The target is a YiiX/YebB-like N1pC/P60 family cysteine hydrolase from Lactococcus.

Target sequence: MEKELEVMYLKLVDQEMKENKIMEKIDNLPVVPDKTERTRARHGRWTWRDGVIAVTNNGISGRWHAGIVAPQKSWVTAESSPKTGVKLQYNFEGRGKVGNHNVWQTGVKSTSVSQDWYAGHWAGRQVGKPYNYNFYRTNNRNSFYCSQLVWAAYMDVAKVNLNTSAYDIPGARAIHPSELLYNNKVQLIYRAK

Starting binder sequence: MSKDIRMSALGIELHAANPRVKDDPEASRLFDRVYRAVDAGDDATFAVAADELERYIERLRRR

This is the structural model for those sequences.
């Protein structure tokens, strides 16, 4: 059953991304320096600044995946997956080094560096909570799917709503990791390719 | 199948079958009933609401 849900999800996402040319739009996003970075680089530089958002299209079983840099330990992101629930993980950047897959980082435009730190810290405090299989119940704070964890961190800490309407049913938001890239509330600060 | 997994599956199928889901008040109403049944822990209402939404999705696919 979880495998069937995964297949349906990948099909919907593939259909939506093709119809709306989302990958083309993501590929054309400008890279800008992070809030604390003083110099430009063509593809930016990976950062461990707390609260920076990380996204990959190289998640488990080919799904898109998201996490948020968290201050609870050095060099970790807070992430949620079906296998682990919410956990601190190492080496998110390495997901972009396989095949045609990529890793991106974005920063939220409207928040301060301090608010970003608190958002990362908030997400890290959720460690131990299980994965949320109900993609439409995003107000749940007792379980999280990957992009919901990031969305909830910024919603609860800074009242910034990072959801777009792309996968919503009216009255029920659903947050795909690509919404954390192609979104006028964030700026792209790093891409591995 | 857990209610959470089934609700996710129904939402995905509804979205895929209905290119105008954002403008479909019947879809919104049917999905909301499923949503509220899950929130309330109301298994009997969930079963009825989920079946109704599934039949609606089947009708959309036949158009």
């Amino acid at each position: 059953m979880e495998k069937e849900l995964e297949v349906m999800y990948l099909k919907l996402v593939d259909q939506e991304m093709k119809e709306n040319k989302i990958m083309e739009k993501i590929d054309n996003l400008p890279v800008v320096p992070d809030k604390t970075e003083r110099t430009r680089a063509r593809h930016g530089r990976w950062t461990w600044r707390d609260g920076v958002i990380a996204v990959t299209n190289n998640g488990i079983s080919g799904r898109w995946h998201a996490g948020i840099v968290a201050p609870q330990k050095s060099w970790v992101t807070a992430e949620s997956s079906p296998k682990t629930g919410v956990k601190l993980q190492y080496n998110f950047e390495g997901r972009g080094k396989v095949g045609n897959h990529n890793v991106w980082q974005t920063g939220v435009k409207s928040t301060s560096v301090s608010q970003d730190w608190y958002a990362g810290h908030w997400a890290g405090r959720q460690v131990g909570k299980p994965y949320n299989y109900n993609f439409y119940r995003t107000n749940n704070r007792n379980s999280f799917y990957c992009s919901q964890l990031v969305w909830a961190a910024y919603m609860d800490v800074a009242k910034v709503n990072l959801n777009t309407s792309a996968y919503d049913i009216p009255g029920a938001r659903a947050i795909h990791p690509s919404e954390l890239l192609y979104n006028n509330k964030v700026q792209l600060i790093y891409r591995a390719k | 199948m857990s209610k959470d997994i089934r609700m996710s599956a129904l939402g995905i199928e509804l979205h895929a079958a209905n290119p105008r889901v954002k403008d479909d008040p019947e879809a919104s109403r049917l999905f909301d009933r499923v949503y509220r049944a899950v929130d309330a822990g109301d298994d009997a209402t969930f079963a009825v609401a989920a079946d109704e939404l599934e039949r609606y999705i089947e009708r959309l696919r036949r158009r």

Every structure and every change in binding described here is computed, not measured.

Take the binder edits Asp4→Asn + Ile5→Val. In the first helix, Asp4 hydrogen-bonds to the target's Asn134, and Ile5 packs against its Met1, Leu5 and Tyr133. Does this mutant bind more tightly than the starting design?

Prediction: No, far less tightly. No reliable pose emerges, so there are no new contacts to read. Losing a charge and a methylene group may loosen this end of the helix, but neither edit can be singled out. The start remains our working design.

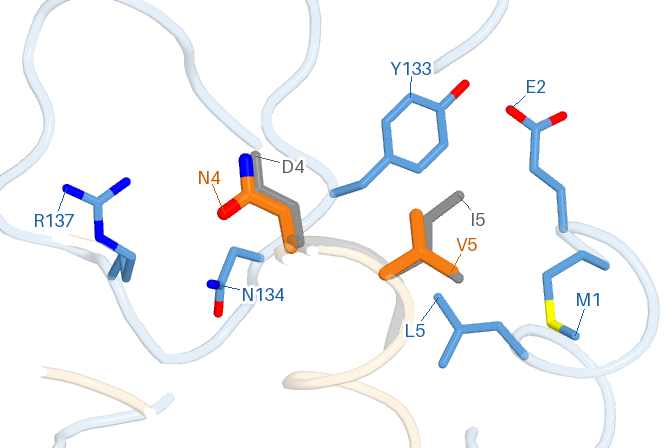
Asp4→Asn + Ile5→Val laid onto the earlier pose near the target's Leu5 and Asn134, with old side chains gray, new ones orange and target residues blue. Each close-up shows one of several predicted models, with close polar atoms joined by dashes; the text follows the consensus of the predictions, so the two can differ.

Now consider Ser8→Asn + Ile12→Gln. Ser8 hydrogen-bonds to the target backbone at Tyr133 and Phe135, while Ile12 lies against the target's Met8, Tyr9, Leu12 and Phe135. What is the effect on binding?

Prediction: Negative, and strongly so. The binder has no dependable placement. Asparagine may crowd a tight spot, and glutamine's polar amide probably suits the hydrophobic patch poorly.

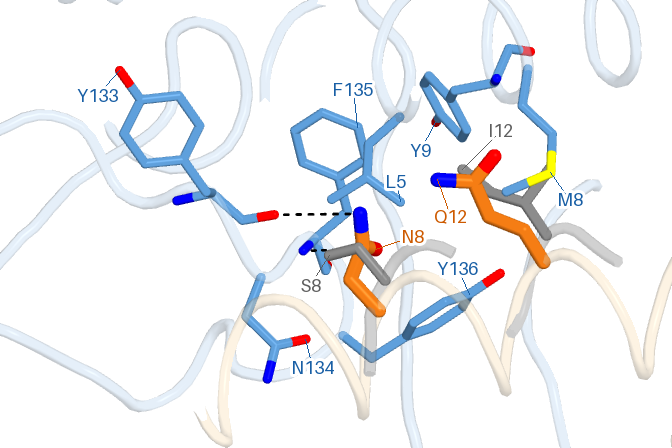
Ser8→Asn + Ile12→Gln near the target's Met8, Tyr9 and Phe135.

Ile5→Val + Ser8→Gly trims two binder residues that both rest on the target's Leu5, and removes serine's hydroxyl. Is this mutant worth synthesizing for tighter binding?

Prediction: No, it probably binds much worse. Again the pose is uncertain. The starting arrangement may depend on the packing and hydrogen bonds these side chains supply.

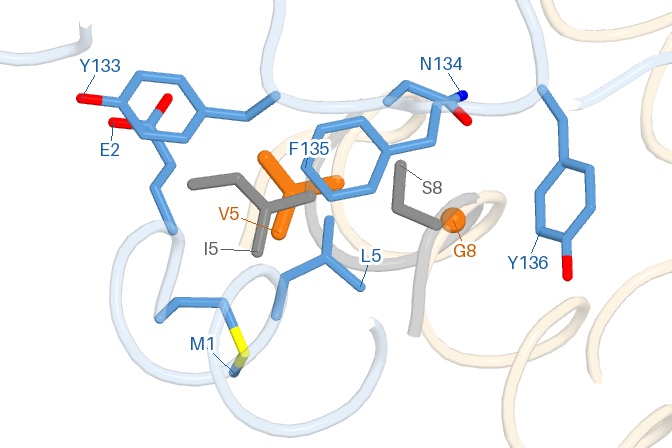
Ile5→Val + Ser8→Gly near the target's Leu5, Tyr133 and Phe135.

Turn to the second helix with Phe31→Met + Tyr35→Met. Phe31 sits against the target's Tyr136, Ile169 and Ala172, and Tyr35 against its Arg137 and Ala172. Does the mutant hold on more tightly than the working design?

Prediction: No, much less tightly. No convincing complex forms. Methionine is hydrophobic, but its flexible chain is probably a poor substitute for a broad, rigid ring.

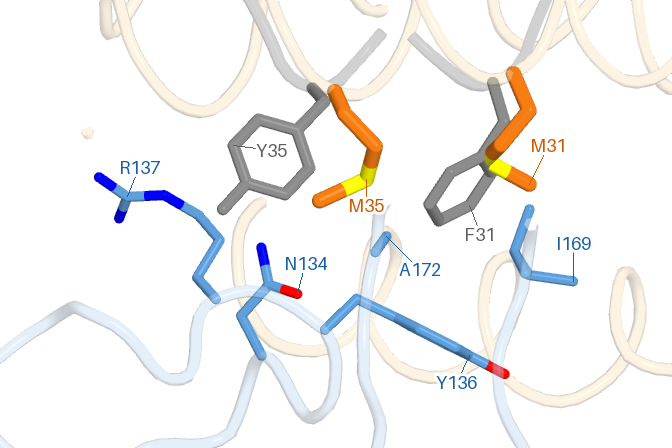
Phe31→Met + Tyr35→Met laid onto the earlier pose beside the target's Tyr136, Arg137 and Ile169.

Next is Ile5→Thr + Asp39→His. Ile5 packs near the target's N-terminus, and Asp39, on the second helix, forms a salt bridge with the target's Arg137. What does this do to binding?

Prediction: The effect is strongly negative, with no trustworthy pose. Histidine lacks the negative charge that pairs with arginine, a plausible cause, though the two edits are not separated.

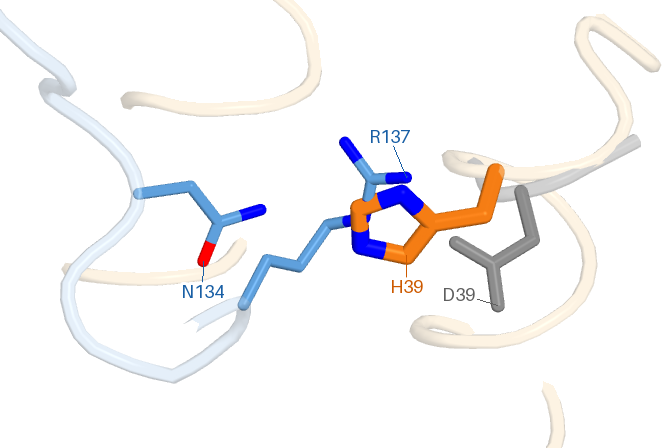
Asp39→His laid onto the earlier pose near the target's Asn134 and Arg137.

Ile5→Ser + Glu13→Lys replaces that same isoleucine and reverses the charge of a first-helix residue resting on the target's Met8. Would you make this one?

Prediction: No, it likely binds far worse. Ser5 hydrogen-bonds to the target's Glu2, but Lys13 finds no lasting partner. The binder's Asp4 trades its hydrogen bond to the target's Asn134 for a salt bridge with Arg137, and the binder's Met1 and Met7 lose packing. The new polar contacts apparently fail to cover the losses.

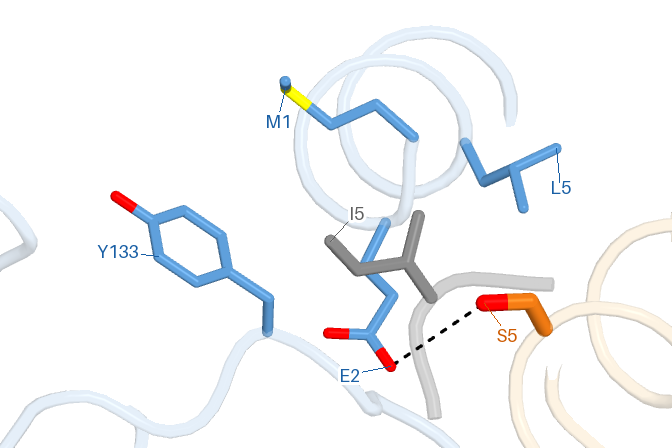
Ile5→Ser near the target's Met1, Glu2, Leu5 and Tyr133.

Consider Asn18→Leu + Asp32→Arg. Asn18 lies in the loop after the first helix and Asp32 in the second helix, and neither touches the target consistently. Is binding tighter than in the working design?

Prediction: Yes, tighter. Leu18 grazes the target's Asp168, Ile169 and Pro170, and Arg32 packs against its Gly171. Elsewhere, the binder's Asp4 gains a backbone hydrogen bond to the target's Asn134 and a salt bridge with Arg137, while Ile5 loses contacts. Added nonpolar surface and one less negative charge near Asp168 may both help. This pair is carried forward into the working design.

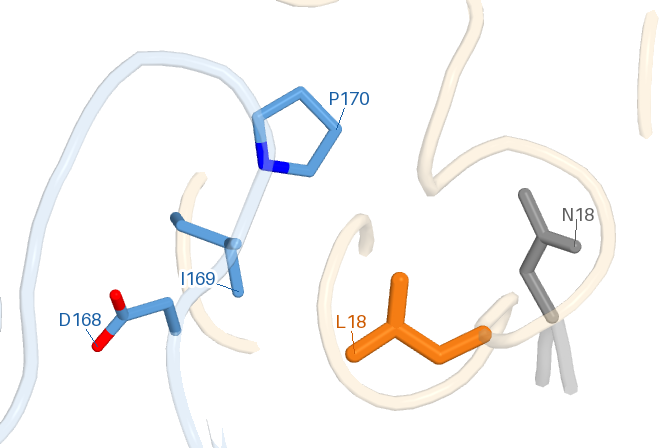
Asn18→Leu beside the target's Asp168, Ile169 and Pro170.

Now try Lys22→Arg + Ser28→Arg. Lys22, in the binder's loop, only brushes the target's Pro170, while Ser28, on the second helix, packs against it. The effect?

Prediction: Neutral. Arg22 skims the target's Ser165, Ala166, Asp168 and Pro170, and Arg28 reaches Pro170 and Gly171. The first helix gains some contacts, but its His15 loses a hydrogen bond to the target's Tyr136. Gains and losses may cancel, and the working design stands.

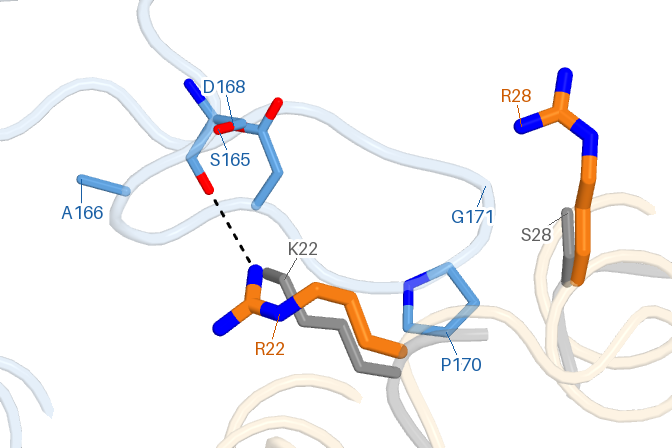
Lys22→Arg + Ser28→Arg near the target's Asp168, Pro170 and Gly171.

Back on the first helix, take Ser8→Ala + Ala9→Gln. In the working design, Ser8 now rests on the target's Asn134 and Ala9 on its Leu5. Is this worth synthesizing?

Prediction: Probably not; binding looks unchanged. Ala8 and Gln9 keep the same partners, which suggests that this pose does not need serine's hydroxyl and has room for glutamine. Neither edit is kept.

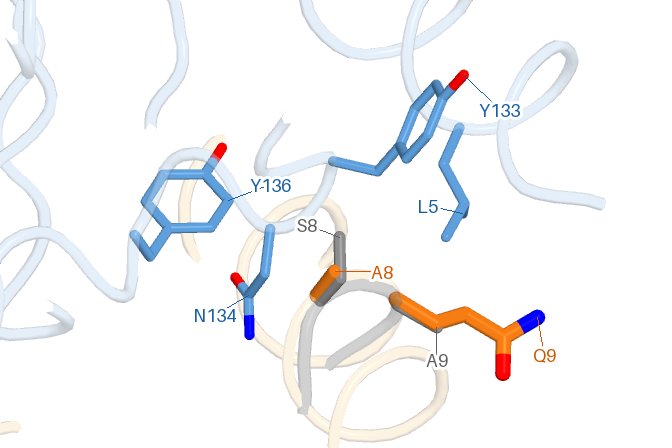
Ser8→Ala + Ala9→Gln near the target's Leu5 and Asn134.

Here is Ile5→Thr + Ser8→Gly. Ile5 currently packs against the target's Glu2, and Ser8 against its Asn134. Does this mutant bind more tightly than the working design?

Prediction: Yes, more tightly. Thr5 and Gly8 make only glancing contacts, both including the target's Leu5, and the binder's Ile12 shifts from the target's Leu5 to its Leu12. Smaller residues may let the helix settle differently, though the contacts do not clearly explain the gain. Each edit appeared earlier in an unfavorable pair on the starting design, so context evidently matters. Both join the working design.

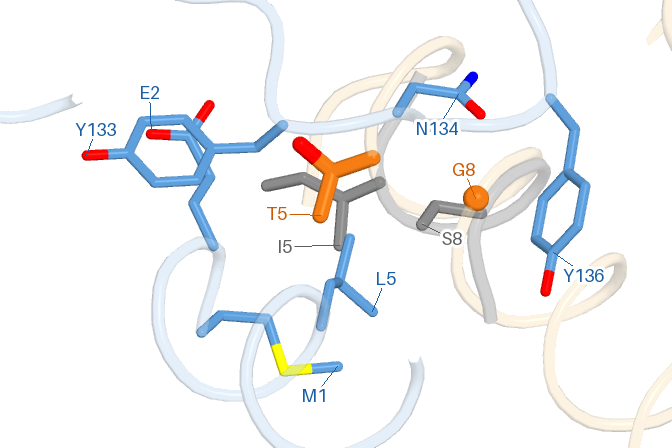
Ile5→Thr + Ser8→Gly near the target's Glu2, Leu5 and Asn134.

Consider Asp4→Ala + Val21→Glu. Asp4 hydrogen-bonds to the target's Asn134 and pairs with its Arg137, while Val21, in the binder's loop, rests on the target's Pro170. What is the effect on binding?

Prediction: Sharply negative. No pose is reliable. Alanine cannot make the salt bridge, and glutamate puts a charge at a nonpolar contact near the target's Asp168. Either could be responsible.

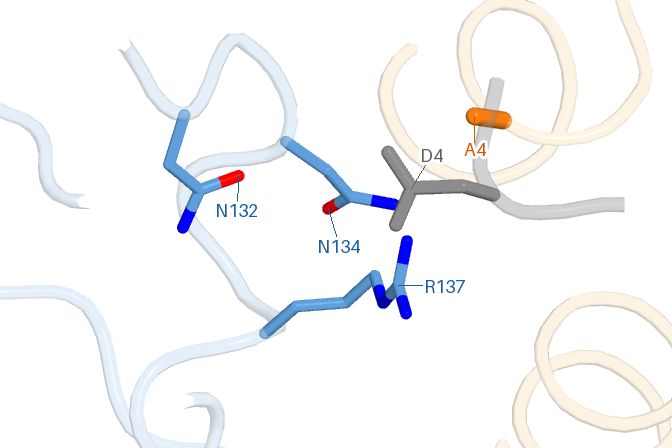
Asp4→Ala near the target's Asn132, Asn134 and Arg137.

Next, Leu14→Val + Tyr35→Phe. Leu14, on the first helix, touches the target's Ile169. Tyr35 now packs against the target's Arg137, Asn139 and Ala172, and hydrogen-bonds to the Thr138 backbone and to Asn139. Should we make it?

Prediction: No, it probably binds worse. Val14 still reaches Ile169 and adds Pro170. Phe35 keeps the packing but loses the hydrogen bonds, so the missing hydroxyl is the likelier cost.

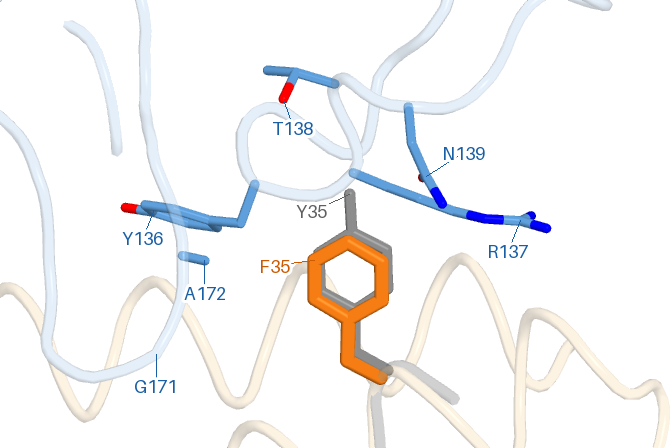
Tyr35→Phe beside the target's Arg137, Thr138 and Asn139.

Phe31→Met + Tyr35→Phe changes both the ring lying on the target's Tyr136, Ile169 and Ala172 and the tyrosine bonded to its Thr138 and Asn139. Does it bind more tightly than the working design?

Prediction: No, far less tightly. Met31 touches the target's Ile169 through Ala172 but leaves Tyr136, and Phe35 again makes no hydrogen bonds. The drop exceeds the previous one, hinting that the ring at position 31 matters in its own right.

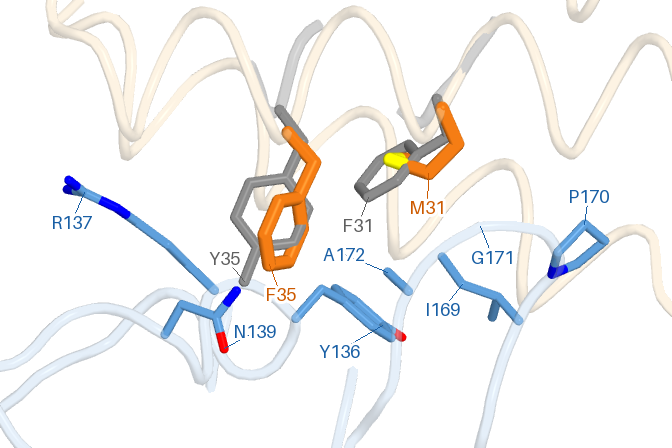
Phe31→Met + Tyr35→Phe near the target's Tyr136, Asn139 and Ile169.

What about Ala9→Asp + Tyr35→Glu? Ala9 just grazes the target's Leu5, while Tyr35 lies along its Arg137 and bonds to Thr138 and Asn139. Positive, negative or neutral?

Prediction: Negative. Asp9 remains peripheral, and Glu35 only brushes the target's Arg137, Asn139 and Gly171. The binder's Ser28 gains a hydrogen bond to the Gly171 backbone, but this seems too little to replace tyrosine's contacts.

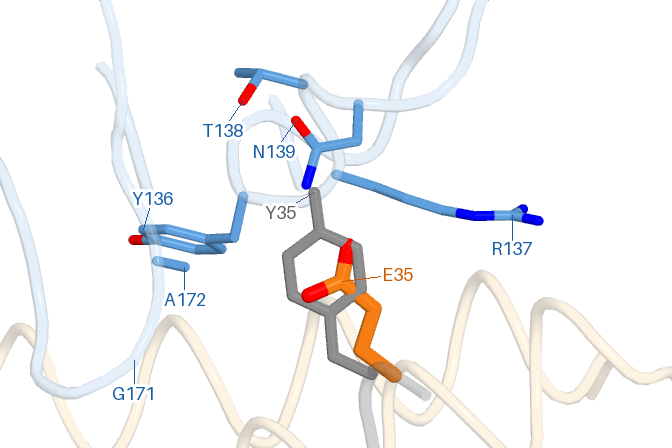
Tyr35→Glu near the target's Arg137, Asn139 and Gly171.

Take Arg32→Met + Tyr35→Asp. Arg32 leans on the target's Gly171, and Tyr35 both packs and hydrogen-bonds along the Arg137 to Asn139 stretch. Is this one worth synthesizing?

Prediction: No, it probably binds much worse. Met32 keeps the Gly171 contact, and Asp35 forms a salt bridge with Arg137 but gives up tyrosine's other contacts. One ion pair is apparently a poor exchange, and losing the charge of Arg32 may add to the cost.

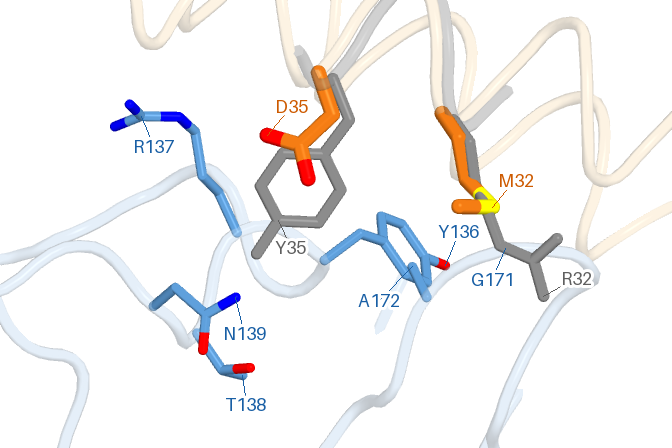
Arg32→Met + Tyr35→Asp near the target's Arg137, Asn139 and Gly171.

The best design overall carries Ile5→Thr + Ser8→Gly + Asn18→Leu + Asp32→Arg. It is predicted to bind far better than the start, with a confidently modelled interface.

Final binder sequence: MSKDTRMGALGIELHAALPRVKDDPEASRLFRRVYRAVDAGDDATFAVAADELERYIERLRRR

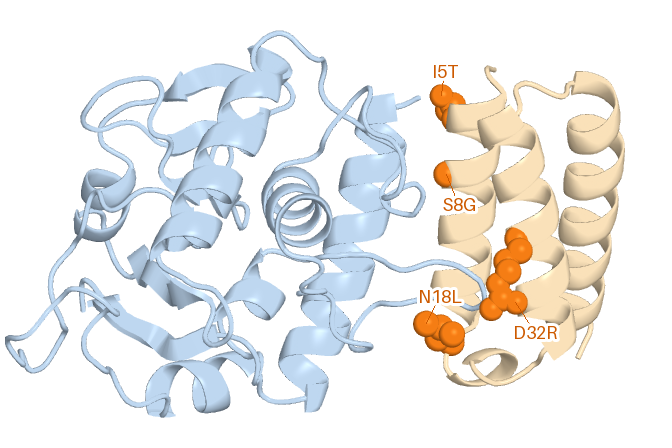
The final complex, with the target pale blue, the binder pale orange and the side chains that differ from the start shown as orange spheres.

So what does this target want from a binder? Remembering that every edit was made in a pair, the predictions favor two aromatic residues on the second helix: Phe31 against the target's Tyr136, Ile169 and Ala172, and Tyr35, whose ring packs on Arg137 while it hydrogen-bonds to Thr138 and Asn139. They favor acidic side chains at binder positions 4 and 39, both paired with the target's Arg137. On the first helix, hydrophobic Ile12 covers the target's Met8, Tyr9 and Leu12, and His15, never edited, hydrogen-bonds to its Glu16 and Tyr136. Around the target's Ile169 to Gly171, the predictions favor the binder's nonpolar Leu14, Leu18 and Val21, along with Arg32. Small residues at positions 5 and 8 are favored together, but were tried together only with Leu18 and Arg32 in place.

The predictions argue against replacing either aromatic residue, dropping the hydroxyl of Tyr35, removing either acid, or putting polar side chains at positions 12 and 21. An added salt bridge or hydrogen bond is not expected to tighten binding when it displaces better contacts.